# Antibody substitutions at a helical site on a viral A-type inclusion protein

The target is a protein from a Saprospiraceae bacterium, annotated as a viral A-type inclusion protein; the sequence may cover just one domain.

Target sequence: MRITLFLLISFFCSCNEKQKAAEPAQNPLYEEVMAIHDQVMPEMTTIHNLKKDLKALEKPETKDIILAQVKGLNDADEAMMTWMAAFKVPEDKTQEEAYLLLEKEKIKQVSDLMYASMESAKKMIDSLQIQNK

Starting antibody Fv: VH: EVQLQESGPSLVKPSQTLSLTCSVTGDSISDIYWSWIRKFPGNKLEYMGYISSRGSTFYHPSLKSRISITRDTSKNQHYLQLSSVTTEDTATYYCANLLNGYWGEGTLVTVSA VL: DIVLTQSPATLSVTPGDSVSLSCRASQSVSRRLHWYQQKSHESPRLLIKYASTLESGIPSRFSGSGSGTDFTLSINSVETEDFGMYFCQQHDTLLYTFGGGTKLEIK

Structure prediction before any mutation:
């Protein structure tokens, strides 16, 4: 059965693995979810740098305020990592739209948390740097 | 400046557990997530997983039954354990901060009888 | 898994040549693609993040372009220190994958 074997071998060998058969249309809702993720994900570096800047400004009298800001930044970056770890589009396409609508709301909340934590930290850093002058 | 350095045994026997340490200087392991990546012979790179700033972990599904990433914040170190190794686990292992693009020098681990 | 296919596998050039390295993704990753350089016996070095953003300290002769599935790393006027391996990496979410690399070598 050379033809049958050739076809089977071609299917497995010519599939550079994970070639989803006719992965057909990008789902516009998937791209909406990922656009929110993509916009805010670079700010993970900003969050990291803000933690370092806050810790560099620490004094005995500001320690508690700085620790609270660092905790807020940690909660925000953990929320993004947790969201990414749990994000898995269901294989059942009848469930895909409802899942993506829910995840869009979740990633918006992560985005809001990240921006709020960065804004709060930046204001604290600005205030502390002015006082130190 | 941030530096990462992997250390551990360079030779491991099949069925044993591979154990590596990543030592970090110039940054706190509590402030960002840290990853393990390996490079097989032939230059194929594989992402293995991370440990977050709060100590939560993510593992690549293909490794989930065999991998453990832990840390000791007082030593500023992360640890990789990969159990039940085979010769297919022979690779150079890197720890990395993928957000900022910092990689350790890598350590070659050979799995051989 | 998102497969990244890099071409060519090897690129032989003379210093001063301008070159382009290709990375093709099996599905759209938007702009979520990084480029790394790895010289012999060194760790990978981040060159370009998010398809086109040059990392601090990287010479301006390096540039990146593309979005979706087709990405290009360009080196304008290759210098002798540029020889080595170049990898693309996608970071859609946490299932990061890497291309097989392009070896840039002296002709």
């Amino acid at each position: 059965m050379r033809i049958t074997l050739f076809l089977l071998i071609s299917f497995f060998c010519s599939c550079n693995e994970k070639q989803k058969a006719a992965e057909p249309a990008q789902n516009p809702l998937y791209e909406e979810v990922m656009a929110i993720h993509d916009q805010v994900m670079p700010e993970m570096t900003t969050i990291h740098n803000l933690k370092k800047d806050l810790k560099a400004l620490e004094k005995p009298e500001t320690k508690d305020i700085i620790l609270a800001q660092v905790k807020g930044l940690n909660d925000a970056d953990e929320a993004m990592m947790t969201w990414m770890a749990a994000f898995k589009v269901p294989e059942d396409k009848t469930q895909e739209e409802a899942y993506l609508l829910l995840e869009k709301e979740k990633i918006k909340q992560v985005s809001d948390l990240m921006y709020a934590s960065m804004e709060s930290a930046k204001k604290m850093i600005d205030s502390l740097q002015i006082q130190n002058k | 400046e941030v530096q990462l350095q992997e250390s551990g045994p360079s030779l491991v026997k099949p069925s044993q557990t591979l154990s590596l340490t990543c030592s970090v200087t110039g940054d706190s392991i509590s402030d960002i997530y840290w990853s393990w990546i390996r490079k097989f012979p032939g230059n194929k790179l594989e992402y293995m997983g991370y440990i977050s700033s709060r100590g939560s972990t993510f593992y690549h599904p293909s490794l989930k039954s065999r991998i453990s990433i832990t840390r000791d914040t007082s030593k500023n170190q992360h640890y990789l354990q990969l159990s039940s190794v085979t010769t297919e686990d022979t690779a150079t292992y890197y720890c990395a901060n993928l957000l900022n693009g910092y990689w350790g020098e890598g350590t070659l681990v050979t799995v051989s009888a | 898994d998102i497969v990244l296919t890099q071409s060519p596998a090897t690129l032989s050039v003379t210093p001063g040549d301008s070159v382009s390295l290709s990375c093709r993704a099996s599905q759209s990753v938007s702009r979520r693609l990084h480029w790394y350089q790895q010289k012999s016996h060194e760790s990978p070095r981040l060159l370009i993040k998010y398809a086109s953003t040059l990392e601090s300290g990287i010479p301006s002769r390096f540039s990146g372009s593309g979005s979706g599935t087709d990405f290009t790393l360009s080196i304008n006027s290759v210098e002798t220190e540029d020889f080595g391996m170049y990898f693309c990496q996608q970071h859609d979410t946490l299932l990061y994958t890497f291309g097989g690399g392009t070896k840039l070598e002296i002709k």

Numbering runs sequentially along each chain and follows no antibody scheme. All structures and binding effects here are computational judgments from a model of the complex, not measurements.

The site is mostly helical. It has a basic patch at K51, K52 and K55, next to H48, and an acidic patch at D75, D77 and E78. Methionines, including M34, M44, M81 and M84, supply nonpolar surface. In the starting design, CDR-H1 faces the basic patch, CDR-H2 the acidic patch and M81, and CDR-H3 faces M44, T45 and H48. The light chain reaches Y30, M34, D38, P42, M84 and A85.

## Contacts in CDR-H1, CDR-H2 and CDR-L3

Round 1 makes heavy-chain D31W, which is predicted to diminish binding greatly. The aspartate forms a salt bridge with target K55, lies against K51 and hydrogen-bonds to it through the backbone. The tryptophan finds no lasting contact, and the antibody docks differently. The starting loop may need the charge, or may be unable to place so large a ring.

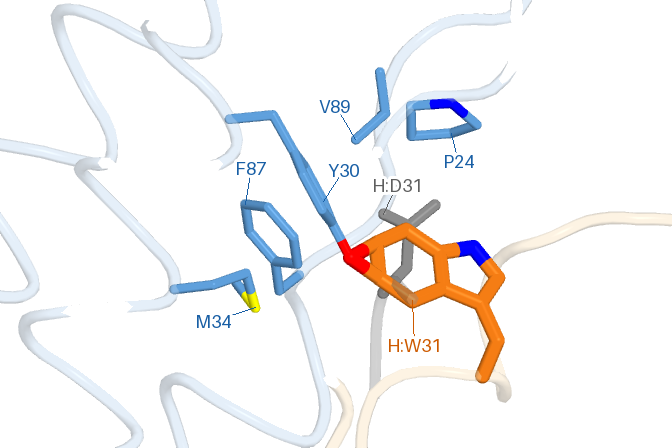
Heavy-chain D31W, with the old binder overlaid on the new pose, the old side chain in gray, the new one in orange, and target P24, Y30, M34, F87 and V89 in blue. Throughout, dashed lines are the polar contacts of just the one model drawn; a bond that most other predictions lack is treated as absent in the text.

Round 2 combines heavy-chain D31W with light-chain D92V, and the pair ranks far worse than the starting design. Besides giving up the K55 salt bridge, it puts a nonpolar side chain where D92 hydrogen-bonds to target Y30. The model cannot place the antibody reliably. Since D31W alone already costs heavily, the valine's share is unknown.

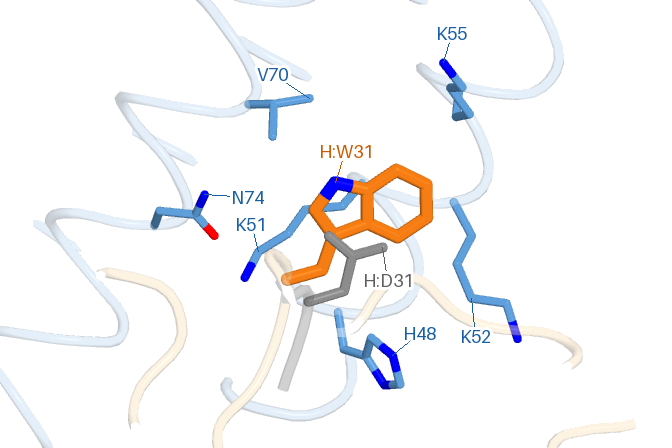
Heavy-chain D31W near target H48, K51, K52 and K55.

In round 3, heavy-chain S52I comes with light-chain D92S and L94G, and computed binding falls steeply. Isoleucine lacks the hydroxyl that S52 offers target E78, serine has less reach toward Y30, and glycine removes the side chain resting on M84 and A85. No dependable pose emerges, and any of these changes could be responsible.

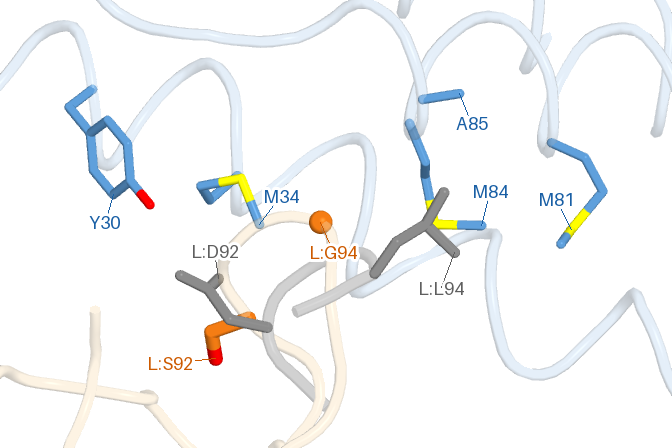
Light-chain L94G and D92S, overlaid on the earlier pose, with target Y30, M84 and A85.

Round 4 tries heavy-chain D27N and S53G with light-chain L94M. By the model, this variant is much less likely to bind. D27 hydrogen-bonds to target H48, and asparagine keeps its shape but drops its charge. Glycine removes the hydroxyl that S53 gives to D77, while methionine is a more flexible partner than leucine for M84 and A85. The docking is too uncertain to tell these effects apart.

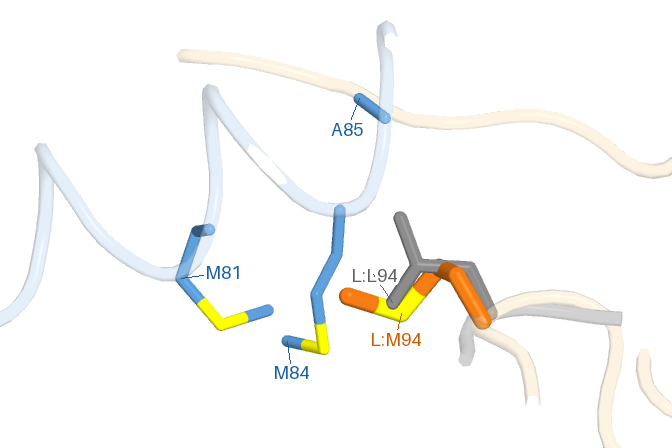
Light-chain L94M, overlaid on the earlier pose, with target M81, M84 and A85.

Round 5 makes heavy-chain D31G, which is computed to be strongly unfavorable. Glycine has no side chain to pair with target K55 or cover K51, and the model no longer settles on a pose. Bulk cannot be the problem here, which suggests that the starting design relies on the aspartate's contacts.

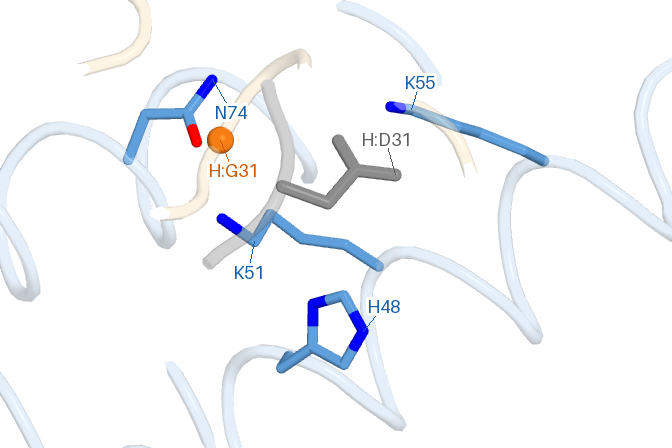
Heavy-chain D31G near target H48, K51 and K55.

## Around target H48

Round 6 makes heavy-chain I32S, and computed binding is essentially unchanged. Isoleucine rests against target H48, whereas serine only grazes H48 and K51. That packing appears dispensable. The starting design remains the best design so far.

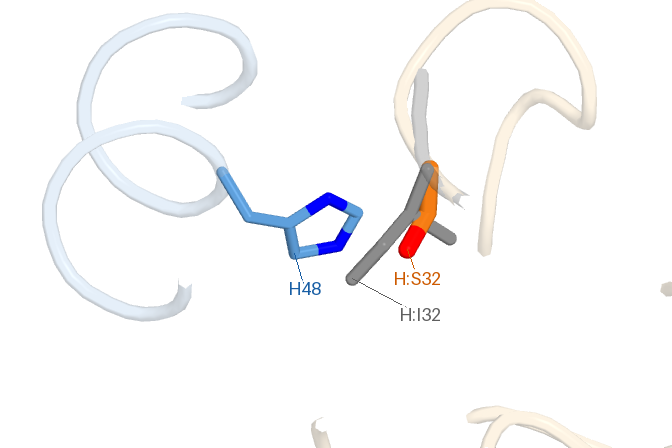
Heavy-chain I32S beside target H48.

Round 7 makes heavy-chain N100M in CDR-H3, which is predicted to boost binding. The asparagine's hydrogen bond to target H48 gives way to methionine packing on T45. Elsewhere, heavy-chain R54 now lies against D75, and light-chain R32 gains a salt bridge with E31. A flexible nonpolar side chain may suit the methyl group of T45 and let the antibody seat more closely. N100M is carried forward.

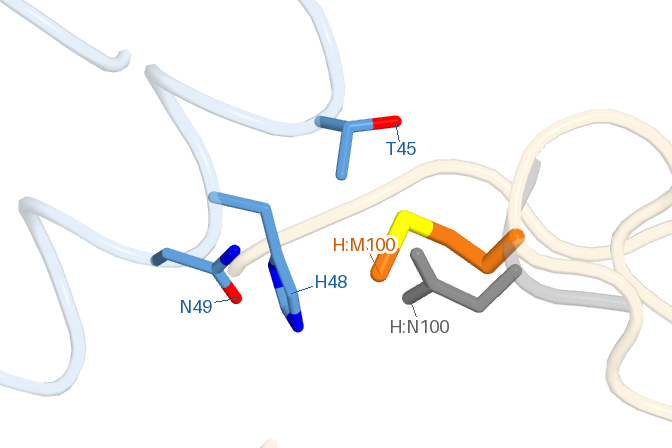
Heavy-chain N100M with target T45, H48 and N49.

Round 8 adds heavy-chain I32G and Y33P, and the result ranks better than the best design so far. Glycine gives up the packing on target H48 and only brushes K51 and D77, while proline takes over the tyrosine's contact with M81. The pose shifts and brings in target K52: heavy-chain G26 hydrogen-bonds to it through the backbone, and D27 packs against it and forms a salt bridge.

A flexible glycine beside a rigid proline may reshape CDR-H1, and their smaller size may let it approach the lysines. Neither can be credited separately, and both are kept.

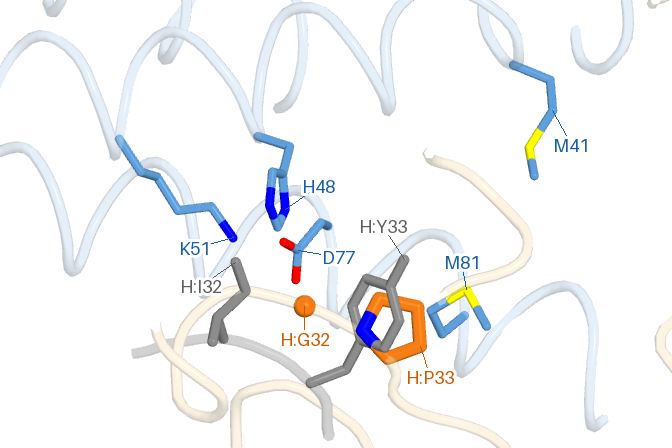
Heavy-chain I32G and Y33P with target H48, K51, D77 and M81.

## The lysine patch and the neighboring acidic helix

Round 9 makes heavy-chain D31W again, now alongside I32G, Y33P and N100M. Computed binding goes up. Going into this round, D31 has a backbone hydrogen bond to target H48, packing on K51 and the K55 salt bridge. Tryptophan instead spreads across K51, K52 and K55. The pose shifts again, and heavy-chain S53 gains a backbone hydrogen bond to E78.

Lysine has a long hydrocarbon stem that can lie along an aromatic ring, so a basic patch need not be met only with acids. The contrast with round 1 suggests that the ring needs the altered loop and pose to fit. The new D27 salt bridge to K52 may also make the charge at 31 easier to spare. W31 joins the best design so far.

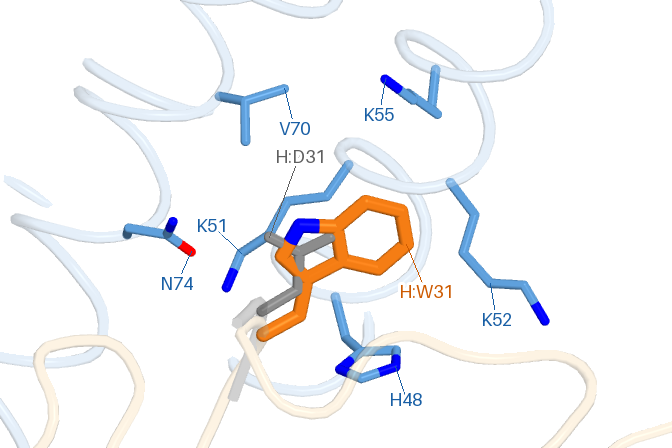
Heavy-chain D31W with target H48, K51, K52 and K55.

Round 10 pairs heavy-chain W31G with S53Y, and the variant is far less likely to bind, by the model. Glycine strips the ring from the lysines. Tyrosine replaces a small serine that sits against target N74, hydrogen-bonds to D77 and meets E78 through its backbone. No reliable pose results, and this round cannot divide the blame.

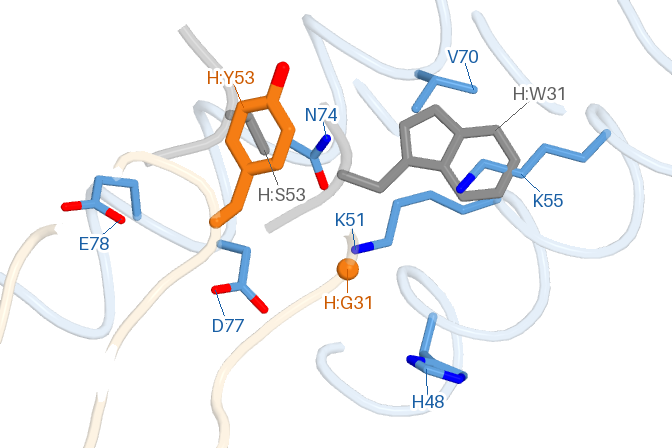
Heavy-chain W31G and S53Y with target K51, K55, N74, D77 and E78.

Round 11 makes heavy-chain S53Y alone, which ranks much worse than the best design so far. Tyrosine keeps the contact with target N74 and the backbone bond to E78, but loses the hydrogen bond to D77. The pose moves, and heavy-chain D27 no longer packs on K52. Tyrosine's hydroxyl probably sits too far out to replace serine's. This substitution could account for the round 10 drop without W31G.

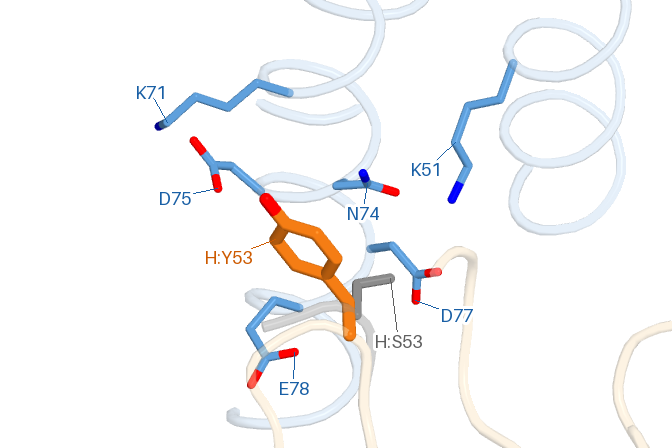
Heavy-chain S53Y with target N74, D75, D77 and E78.

Round 12 introduces heavy-chain G26F and G32H, together predicted to diminish binding sharply. G26 bonds to target K52 through its backbone, and G32 lies just within reach of K51 and D77. With rings at both positions, the docking becomes uncertain. Crowding or an altered loop shape is plausible, though neither substitution is tested alone.

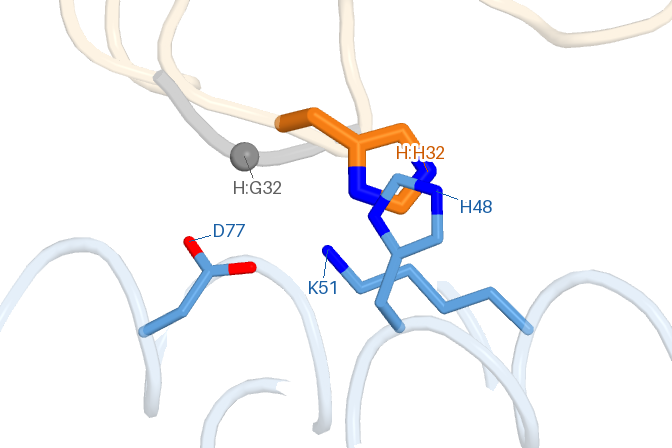
Heavy-chain G32H, overlaid on the earlier pose, with target H48, K51 and D77.

Round 13 makes heavy-chain I29V, which ranks about level with the best design so far. Neither side chain holds a contact with the target, consistent with a conservative change that matters little. Heavy-chain D27 loses its packing on K52 at no evident cost, so that loss alone probably does not explain round 11. I29 stays.

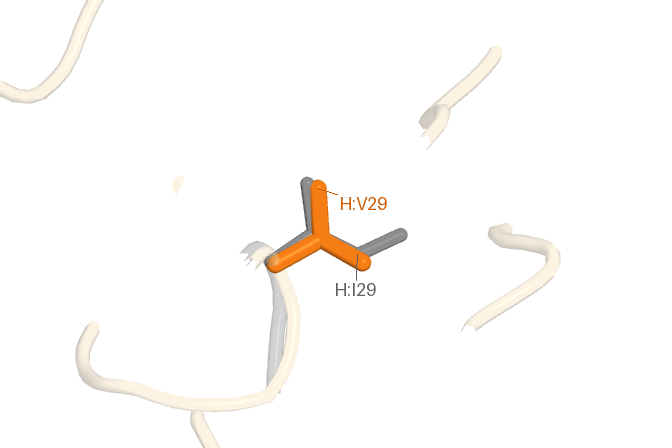
Heavy-chain I29V, with no target residue near enough to draw.

## CDR-H2 and CDR-H3 around target E78 and M44

Round 14 combines heavy-chain S52T, F58Y and L99R, and the set is computed to be highly unfavorable. Threonine adds a methyl beside the hydroxyl that bonds to target E78, and tyrosine adds a hydroxyl to a ring that only skims A85. Arginine puts a charge where leucine lies on nonpolar M44. That looks like the harshest mismatch, but with no trustworthy pose and no separate tests it remains a guess.

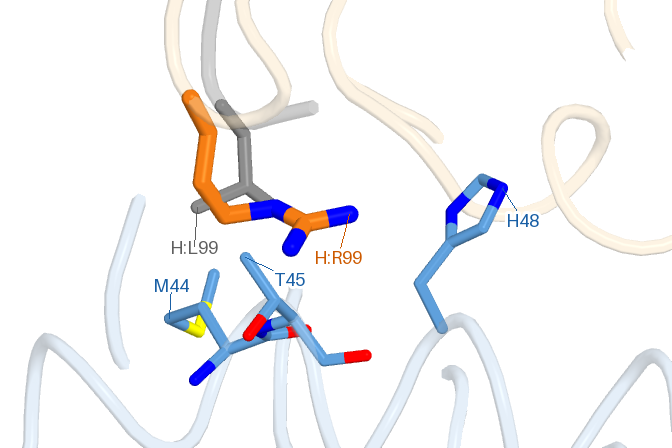
Heavy-chain L99R, overlaid on the earlier pose, with target M44, T45 and H48.

Round 15 makes heavy-chain G26D, R54L and S56K, which together are predicted to boost binding. D26 retains the backbone hydrogen bond to target K52 and adds negative charge near the lysines. L54 gives up the arginine's salt bridge with D75, yet keeps the packing and backbone bond at E78. K56 loses the serine's hydrogen bond to E78 and makes only glancing contact with it.

These contacts do not explain the gain. Longer-range attraction of D26 to the basic patch and K56 to the acidic patch may contribute. All three substitutions are kept.

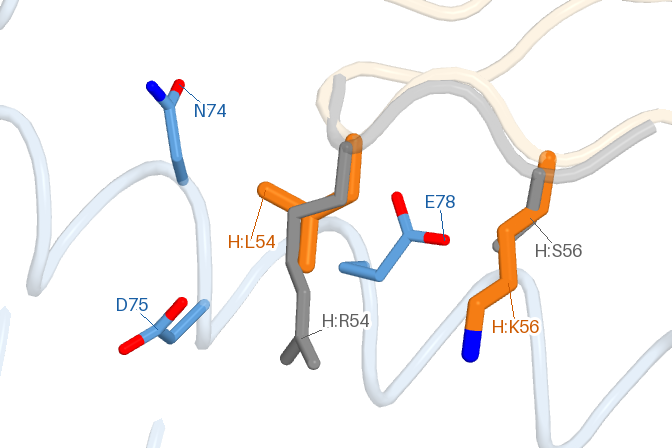
Heavy-chain R54L and S56K with target N74, D75 and E78.

## The assembled interface

The round 15 design is the best overall, ranking far better than the start, with a confidently predicted interface. It carries heavy-chain G26D, D31W, I32G, Y33P, R54L, S56K and N100M, and its light chain is unchanged.

Final design: VH: EVQLQESGPSLVKPSQTLSLTCSVTDDSISWGPWSWIRKFPGNKLEYMGYISSLGKTFYHPSLKSRISITRDTSKNQHYLQLSSVTTEDTATYYCANLLMGYWGEGTLVTVSA VL: DIVLTQSPATLSVTPGDSVSLSCRASQSVSRRLHWYQQKSHESPRLLIKYASTLESGIPSRFSGSGSGTDFTLSINSVETEDFGMYFCQQHDTLLYTFGGGTKLEIK

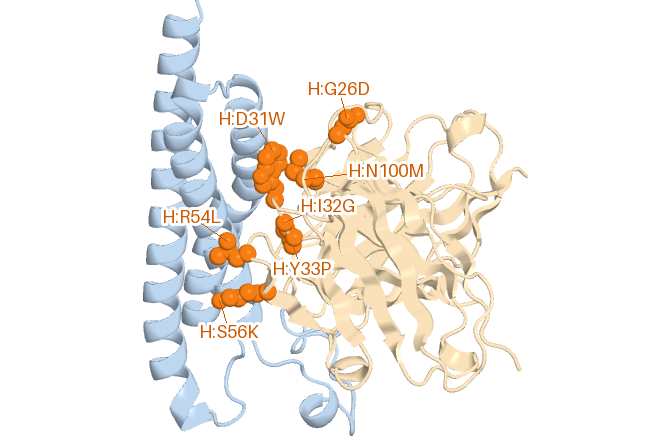
The final complex, with the target in pale blue, the binder in pale orange and side chains that differ from the start as orange spheres.

At target H48 and the lysines, the predictions favor acidic and aromatic side chains together. Heavy-chain D27 pairs with K52 and hydrogen-bonds to H48, while W31 covers H48, K51, K52 and K55. The tryptophan is favorable only in the background containing G32, P33 and M100; in the starting loop, aspartate ranks far better.

At the acidic patch, the favored design uses small hydroxyl side chains, with heavy-chain S52 bonding to E78 and S53 to D77. The salt bridge to D75 appears expendable in that design. Nonpolar and aromatic residues cover the middle of the site: heavy-chain L99 on M41 and M44, M100 on T45 and H48, and P33 and Y50 on M81. The light chain supplies R32 at M34 and D38, Y50 at P42, D92 at Y30, and L94 at M84 and A85, though none of these is tested alone.

The predictions argue most directly against tyrosine at heavy-chain 53, glycine at 31, and tryptophan at 31 in the unaltered loop. Rings at heavy-chain 26 and 32, arginine at 99, and replacements for heavy-chain S52 or light-chain D92 and L94 also call for caution, although that evidence comes only from combined substitutions.